# Fitting an antibody Fv to Wolbachia RsfS

This site on the ribosomal silencing factor RsfS from Wolbachia poses a problem of mixed chemistry. Aliphatic and aromatic side chains, which favor burial, lie beside charged groups that need water or a polar partner. An antibody has to cover the first kind without stranding the second. All structures and binding effects described here were computed rather than measured, and may be mistaken.

Target sequence: MEFIKDRIKSIIDQNKGHNIITFDVGDRTIIAKHIVIASGDSNRHVKALAEHIVKDLKRYYKIEIEGMHDGNWVVLSFQDIMVHIFKPEVREYYKIEALWQ

Starting Fv: VH: EVQLLESGGGLVQPGGSLRLSCAASGFTFKVYLMSWVRQAPGKGLEWVSSIIIPKTSTYYADSVKGRFTISRDNSKNTLYLQMNSLRAEDTAVYYCARGESPLGIGPGGMDVWGQGTTVTVSS VL: QAVLTQPASLSASPGASASLTCTLRSGISVDSKTIYWYQQKPGSPPQYLLRYYSDSNKQQGSGVPSRFSGSKDASANAGILLISGLQSEDEADYYCMIWHDKIAVFGGGTKLTVL

Here is the predicted structure of the unmutated complex.
Amino acid sequence: MEFIKDRIKSIIDQNKGHNIITFDVGDRTIIAKHIVIASGDSNRHVKALAEHIVKDLKRYYKIEIEGMHDGNWVVLSFQDIMVHIFKPEVREYYKIEALWQ
Amino acid sequence: EVQLLESGGGLVQPGGSLRLSCAASGFTFKVYLMSWVRQAPGKGLEWVSSIIIPKTSTYYADSVKGRFTISRDNSKNTLYLQMNSLRAEDTAVYYCARGESPLGIGPGGMDVWGQGTTVTVSS
Amino acid sequence: QAVLTQPASLSASPGASASLTCTLRSGISVDSKTIYWYQQKPGSPPQYLLRYYSDSNKQQGSGVPSRFSGSKDASANAGILLISGLQSEDEADYYCMIWHDKIAVFGGGTKLTVL
Repeated sequence: MEFIKDRIKSIIDQNKGHNIITFDVGDRTIIAKHIVIASGDSNRHVKALAEHIVKDLKRYYKIEIEGMHDGNWVVLSFQDIMVHIFKPEVREYYKIEALWQ
Repeated sequence: EVQLLESGGGLVQPGGSLRLSCAASGFTFKVYLMSWVRQAPGKGLEWVSSIIIPKTSTYYADSVKGRFTISRDNSKNTLYLQMNSLRAEDTAVYYCARGESPLGIGPGGMDVWGQGTTVTVSS
Repeated sequence: QAVLTQPASLSASPGASASLTCTLRSGISVDSKTIYWYQQKPGSPPQYLLRYYSDSNKQQGSGVPSRFSGSKDASANAGILLISGLQSEDEADYYCMIWHDKIAVFGGGTKLTVL
């Protein structure tokens, strides 16, 4: 899991994603054990970040995707990892980081 | 205003089938974990099933595994429970419940509940 | 052995405090779990009260009075719902819940009587 999280963070960083935060949530929820949160600058950029992650990982994992159509908030899910990519205003609206602190 | 409204309950014979629906409104349905919870007459709460986005991540209580199928139609803001091979012990009020935070972000508690729909399995 | 155990009933006087326990099965540590609490009145659906993981990771349900609070007793391996300043409308059934092994588990419920 550490390799996969680090790889996702690297892909996001290389493609100009920002405000990358990770949480290790364990058994506190059914949803995932590892959560990665990042921001893109626009709907197009959010979708592009998601596409880069999928392109890199799809030959290893079956990746479930939601929100790709509009690009305000894209969710990628595979194994026990969930990746959330937001426009900054959507991320601020939901106060996402505070939910897991 | 967040609302959940269950429907599709009724009287059915053992071995029969029913499909429950839950119409959701007042929130972005597609990003929430959704659950079915049931309560037999005079008994406590029993979790039945949950569904997460992406749409195919589904979980079931052992007592219903293989007989019940949870699904959702995000375009219609509707959660479903297909119940097959019904037994007398499936008699209960069935509640639809929403996770407390957008799916994949919060702990996934059940913060909004519908009023329930009654399923009676009797000869 | 049940995953969560709650006493079947509890009585307390108006104005007093009630401490409702939710004990986890041996082998499941309360320290690693978020404990969810629900209230149910006769003829009504359950209502979310609060969740408690730690003092820095907890949440009150919308509109739930601050006299409802959560905590843990690690030595008893239990989640605690404290209701202070009991009022007659607090008479209800109270359920705890956790996520464990990809399933949600409810306790058997405690009927709180306010006399």

Numbering runs sequentially along each chain, not by an antibody scheme. Binder residues are labelled heavy or light, and unlabelled residues belong to the target.

In the starting model, heavy Ile105 and heavy Pro107 of CDR-H3 lay against a patch formed by His84, Ile96, Leu99 and Trp100. Heavy Leu33, heavy Ile52, heavy Tyr59 and light Trp99 gathered around the target loop carrying Ile30 and Ile31. Each variant was built from the best design so far, the incumbent, and compared with it.

## 1. Heavy I105L

After heavy I105L, the binder was predicted to hold the target about as tightly as the incumbent did. In CDR-H3, leucine kept the contacts with His84 and Ile96 and the backbone hydrogen bond to Trp100, but lost Leu99. Light Trp99 meanwhile gained Thr29. The two isomers seemed roughly interchangeable here, and isoleucine stayed.

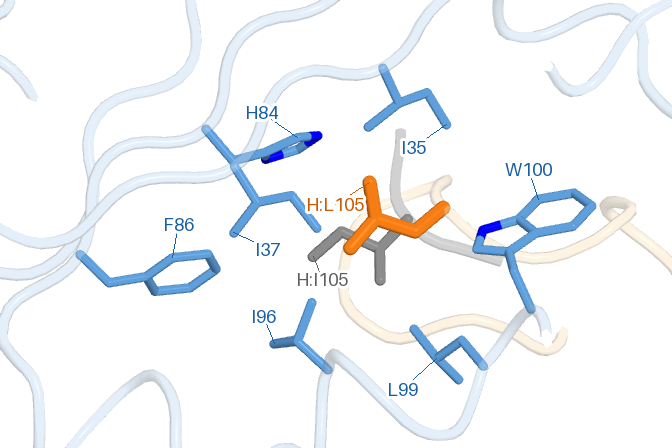
Heavy I105L, with the old side chain gray, the new one orange, and target residues including His84, Ile96, Leu99 and Trp100 blue. In every panel, a dashed line is a polar contact in that particular model; the text counts only contacts that most of the models share.

## 2. Heavy T56D

With heavy T56D, predicted affinity held steady. This CDR-H2 threonine had only grazed Glu64, and aspartate found no lasting partner, suggesting a peripheral position. Elsewhere, heavy Leu103 picked up Val75 while light Lys102 let go of Ile30. The swap was not kept.

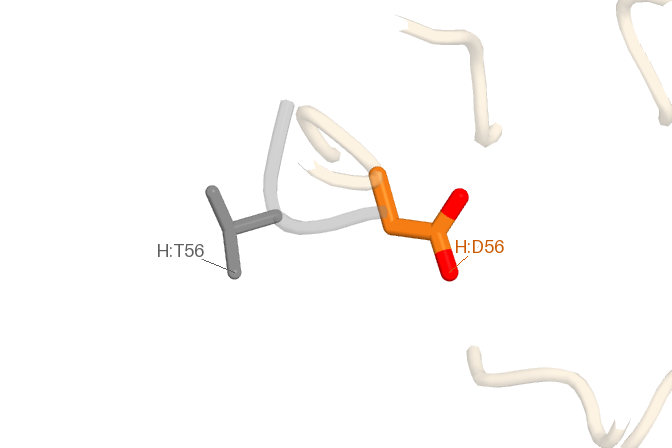
Heavy T56D, with the old binder laid onto the new pose and no target residue near enough to draw.

## 3. Heavy G106Y

When the binder took on heavy G106Y, its modelled engagement was impaired. This CDR-H3 glycine had brushed Thr29, Ile31, Leu99 and Trp100, and the variant could not be placed reliably on the target. A tyrosine ring may not have fitted there, or the loop may have needed glycine's backbone freedom.

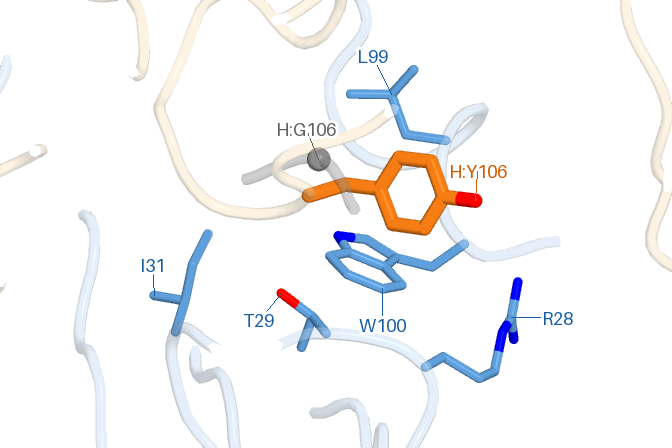
Heavy G106Y among target Arg28, Thr29, Ile31, Leu99 and Trp100.

## 4. Heavy G106E/light I103L

After heavy G106E/light I103L, the predicted grip was looser than the incumbent's. Light Ile103 in CDR-L3 had only skimmed Ile30, and no dependable pose emerged to show new contacts. Glutamate plausibly brought bulk and unpaired charge into the glycine's largely nonpolar surroundings, though neither swap was tested alone.

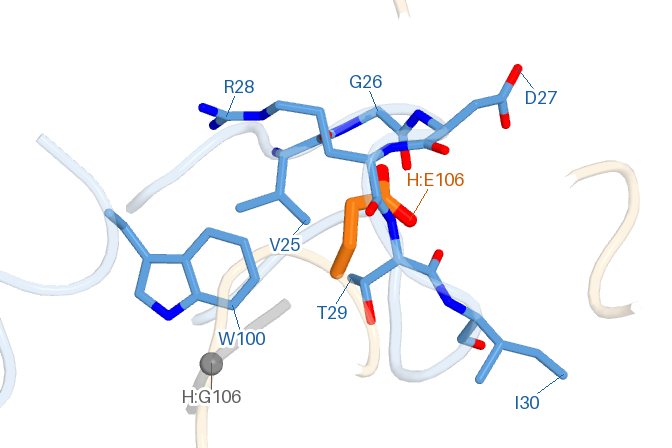
Heavy G106E, laid onto the earlier design's pose, with target Asp27, Arg28, Thr29, Ile30 and Trp100.

## 5. Heavy I52E/P107R

Carrying heavy I52E/P107R, the binder fell in computed affinity. Heavy Ile52 in CDR-H2 had rested on Ile31, and heavy Pro107 on Trp100. The variant's placement was uncertain, but both swaps put charge where hydrophobic contact had been, and removing proline could also have loosened CDR-H3.

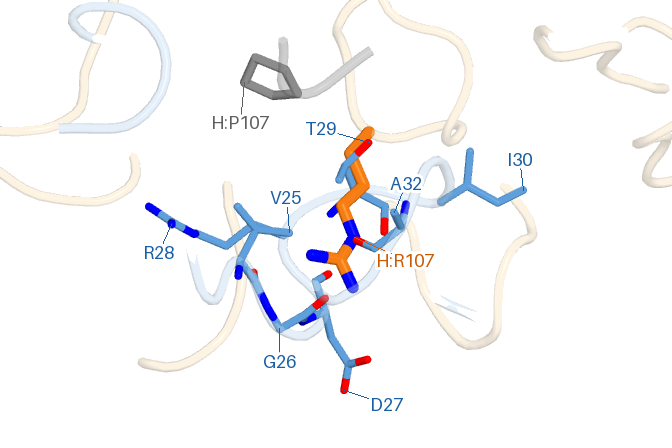
Heavy P107R, laid onto the earlier design's pose, beside the target stretch from Val25 to Ile30.

## 6. Heavy S101L/I105V/G106L

With heavy S101L/I105V/G106L, engagement was predicted to suffer. Heavy Ser101 had lightly touched Leu99, and the altered CDR-H3 gave no trustworthy pose. Valine may have fallen short of the isoleucine's partners, or the leucines may have crowded places suited to small residues.

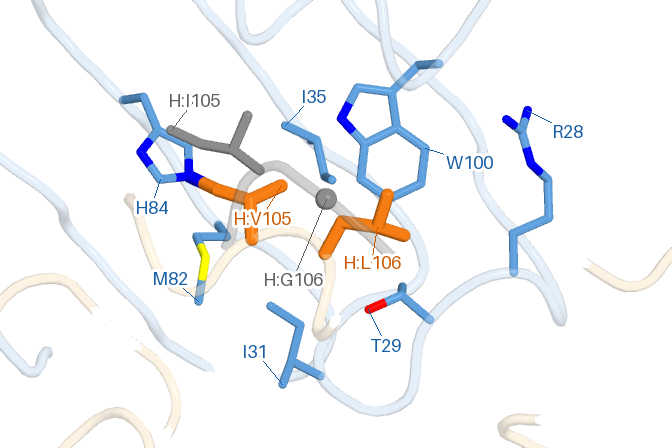
Heavy I105V/G106L near target Thr29, Ile31, Met82, His84 and Trp100.

## 7. Heavy G104L/light Y53W/light W99M

After heavy G104L/light Y53W/light W99M, the binder was expected to hold on more loosely. Heavy Gly104 had grazed Ile31 and Met82, light Tyr53 in CDR-L2 had leaned on Arg28, and light Trp99 in CDR-L3 had covered Ile30. All the replacements were hydrophobic, so shape may have been the difficulty, but without a reliable pose the cause stayed open.

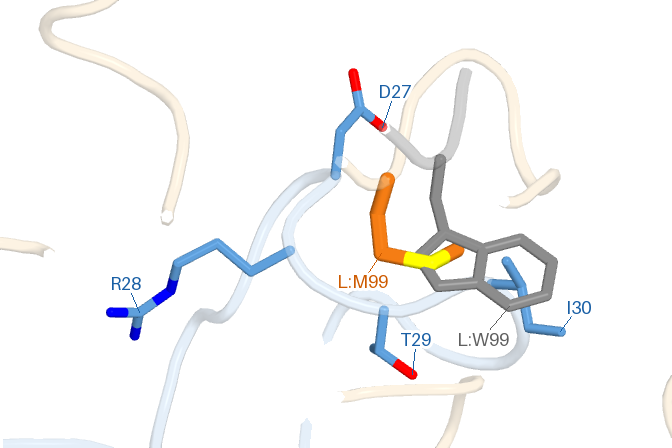
Light W99M beside target Asp27, Arg28, Thr29 and Ile30.

## 8. Heavy G106R/light W99D

With heavy G106R/light W99D, predicted affinity dropped. The new contacts could not be established. Arginine presumably needed more room than the glycine had occupied near Ile31 and Trp100, while a small, charged aspartate was an unlikely substitute for an indole against Ile30. The starting design remained the incumbent.

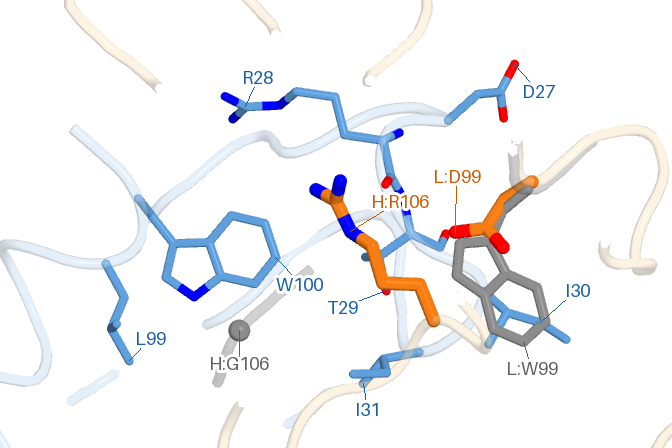
Heavy G106R/light W99D, laid onto the earlier design's pose, with target Asp27 through Ile31, Leu99 and Trp100.

## 9. Heavy L103Y

Once the binder took on heavy L103Y, its modelled engagement was enhanced. The CDR-H3 leucine had scarcely reached Met82 and His84, whereas tyrosine settled against Glu66, Trp73 and Val75 on the target's strands. A broad ring with a polar tip probably suited this hydrophobic surface with its acidic edge.

The light chain gained too: light Lys33 formed a salt bridge with Asp27, and light Trp99 added Arg28 and Thr29. This variant became the incumbent.

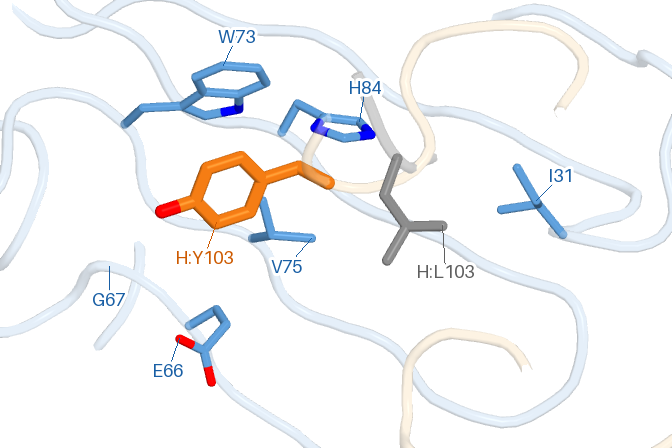
Heavy L103Y with target Glu66, Trp73, Val75 and His84.

## 10. Heavy I105P/heavy G106F/light Y53K

After heavy I105P/heavy G106F/light Y53K, the computed hold was weaker than the incumbent's. Heavy Ile105 had by now added Trp73 and Tyr94 to its contacts, but the variant had no well-defined pose. Proline could have distorted the backbone that bonded to Trp100, phenylalanine could have overfilled the glycine's space, and lysine could have repelled Arg28.

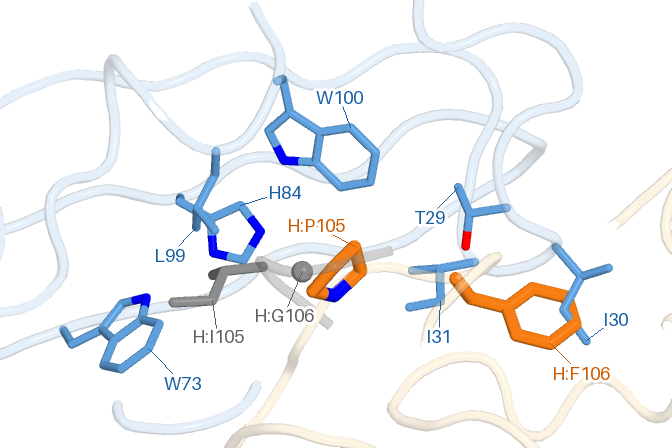
Heavy I105P/G106F, laid onto the earlier design's pose, with target Ile31, Trp73, His84, Leu99 and Trp100.

## 11. Heavy T56G/I105L

With heavy T56G/I105L, predicted affinity rose, and both swaps were carried forward. Heavy position 56 had no stable target contact before or after. Leucine kept Trp73, Tyr94, Ile96 and Leu99 but gave up His84 and the hydrogen bond to Trp100, and heavy Pro102 lost Trp73.

The visible gain came at heavy Lys55, which now lay against Gln79 and hydrogen-bonded to its backbone. The neighboring glycine may have let CDR-H2 adjust. The earlier tie for heavy I105L fitted that reading, but came from a different background and could not settle the credit.

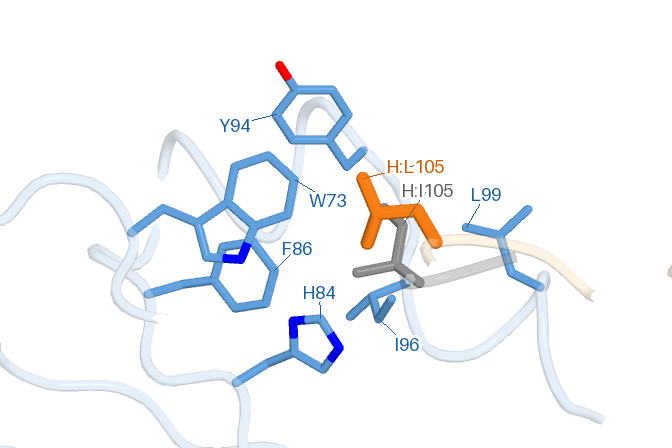
Heavy I105L among target Trp73, His84, Tyr94, Ile96 and Leu99.

## 12. Heavy L33Y/G106E

When the binder took on heavy L33Y/G106E, its predicted engagement was severely impaired. Heavy Leu33 in CDR-H1 had sat against Ile30 and Ile31, with heavy Gly106 also skirting Ile31. No credible pose resulted. Both larger side chains may have crowded the same target loop.

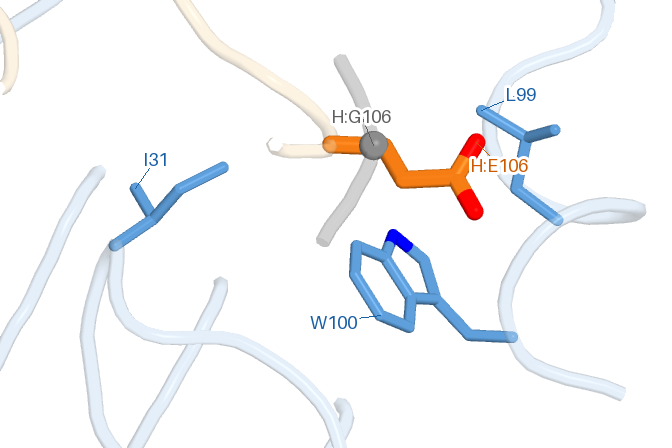
Heavy G106E near target Ile31, Leu99 and Trp100.

## 13. Heavy K55R/L105I/G108D

After heavy K55R/L105I/G108D, the binder was predicted to hold on more tightly, and it became the incumbent. Lysine had reached Phe78 and Gln79. Arginine lay along Glu64, Ser77 and Phe78, hydrogen-bonding to Ser77 and to the backbones of Ile31 and Gln79. Its flat guanidinium group probably bridged acceptors that lysine's amine could not span.

The restored isoleucine recovered His84 and the backbone bond to Trp100, added Phe86 and lost Tyr94. Heavy Asp108 in CDR-H3 merely brushed Ile31, as glycine had, and heavy Pro107 lost a backbone hydrogen bond to Thr29. No swap's individual share was isolated.

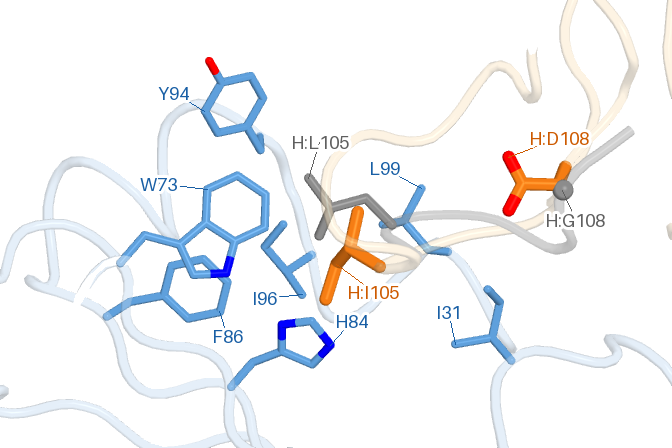
Heavy L105I/G108D with target Ile31, Trp73, His84, Phe86, Ile96 and Leu99.

## 14. Heavy R55T/light W99K

Carrying heavy R55T/light W99K, the binder fell sharply in computed affinity. Threonine kept only the contact with Glu64 and none of arginine's hydrogen bonds. Lysine just grazed Asp27 and Arg28, where tryptophan had spread over Arg28, Thr29 and Ile30. Heavy Lys30 also stopped packing against Glu66. Either swap, or both, could have driven the loss.

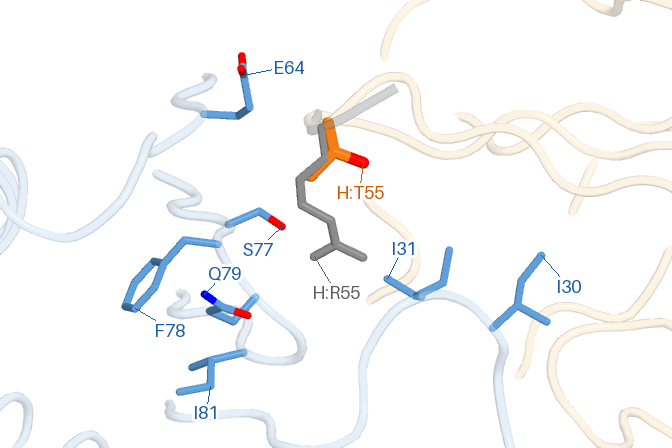
Heavy R55T beside target Ile31, Glu64, Ser77, Phe78 and Gln79.

## 15. Heavy I105T

With heavy I105T, modelled engagement was greatly weakened. Threonine retained Trp73, Ile96 and the backbone bond to Trp100 but lost His84, Phe86 and Leu99. Elsewhere, light Lys102 gained Ile30 and heavy Lys30 lost its packing against Glu66. Threonine is branched like isoleucine but smaller and polar, so hydrophobic filling appeared to matter beyond the backbone bond.

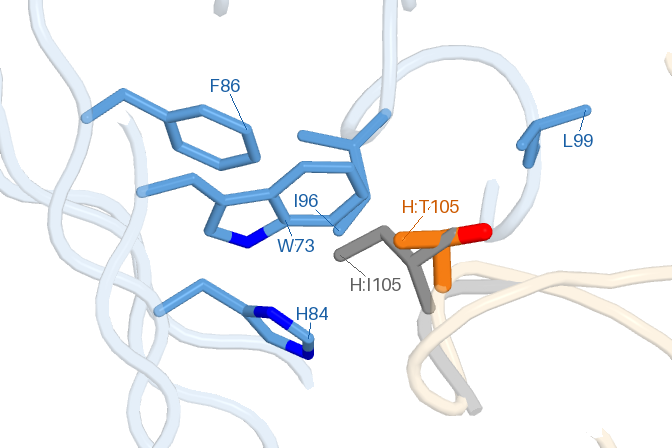
Heavy I105T among target Trp73, His84, Phe86, Ile96 and Leu99.

## What this target wants from a binder

Variant 13 was the best overall, differing from the start by heavy K55R/T56G/L103Y/G108D. It was predicted to bind far better than the starting Fv, with moderate confidence in the modelled interface.

Final Fv: VH: EVQLLESGGGLVQPGGSLRLSCAASGFTFKVYLMSWVRQAPGKGLEWVSSIIIPRGSTYYADSVKGRFTISRDNSKNTLYLQMNSLRAEDTAVYYCARGESPYGIGPDGMDVWGQGTTVTVSS VL: QAVLTQPASLSASPGASASLTCTLRSGISVDSKTIYWYQQKPGSPPQYLLRYYSDSNKQQGSGVPSRFSGSKDASANAGILLISGLQSEDEADYYCMIWHDKIAVFGGGTKLTVL

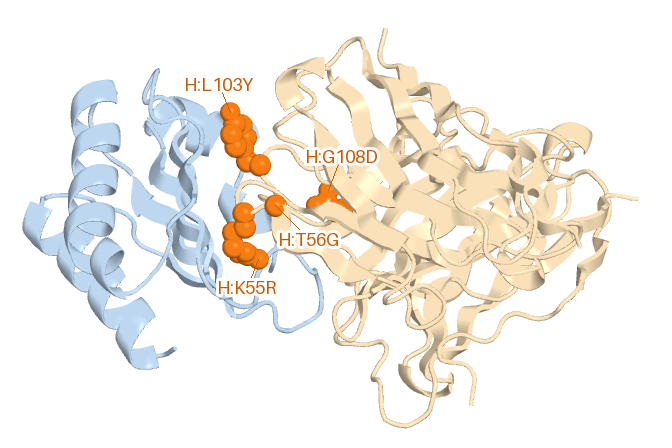
The whole final complex, with the target pale blue, the binder pale orange and side chains that differ from the start as orange spheres.

In CDR-H3, the predictions favored isoleucine or leucine at heavy 105, against Trp73, Ile96 and Leu99, and tyrosine at heavy 103, across Glu66, Trp73 and Val75. In CDR-H2 they favored a long hydrogen-bond donor, arginine, at heavy 55 with glycine beside it, although both arrived with other swaps. Around the Ile30 and Ile31 loop, the preferred designs kept aliphatic residues at heavy 33 and heavy 52 and aromatic ones at heavy 59 and light 99. At the charged edges, heavy Lys30 paired with Glu66 and light Lys33 with Asp27.

The predictions argued against a small polar residue at heavy 105 and against replacing heavy Gly106. Every variant lacking that glycine fared worse, though only tyrosine was tested alone. On the weaker evidence of combined swaps, they also disfavored putting charge in place of the hydrophobic contacts at heavy 52, heavy 107 and light 99.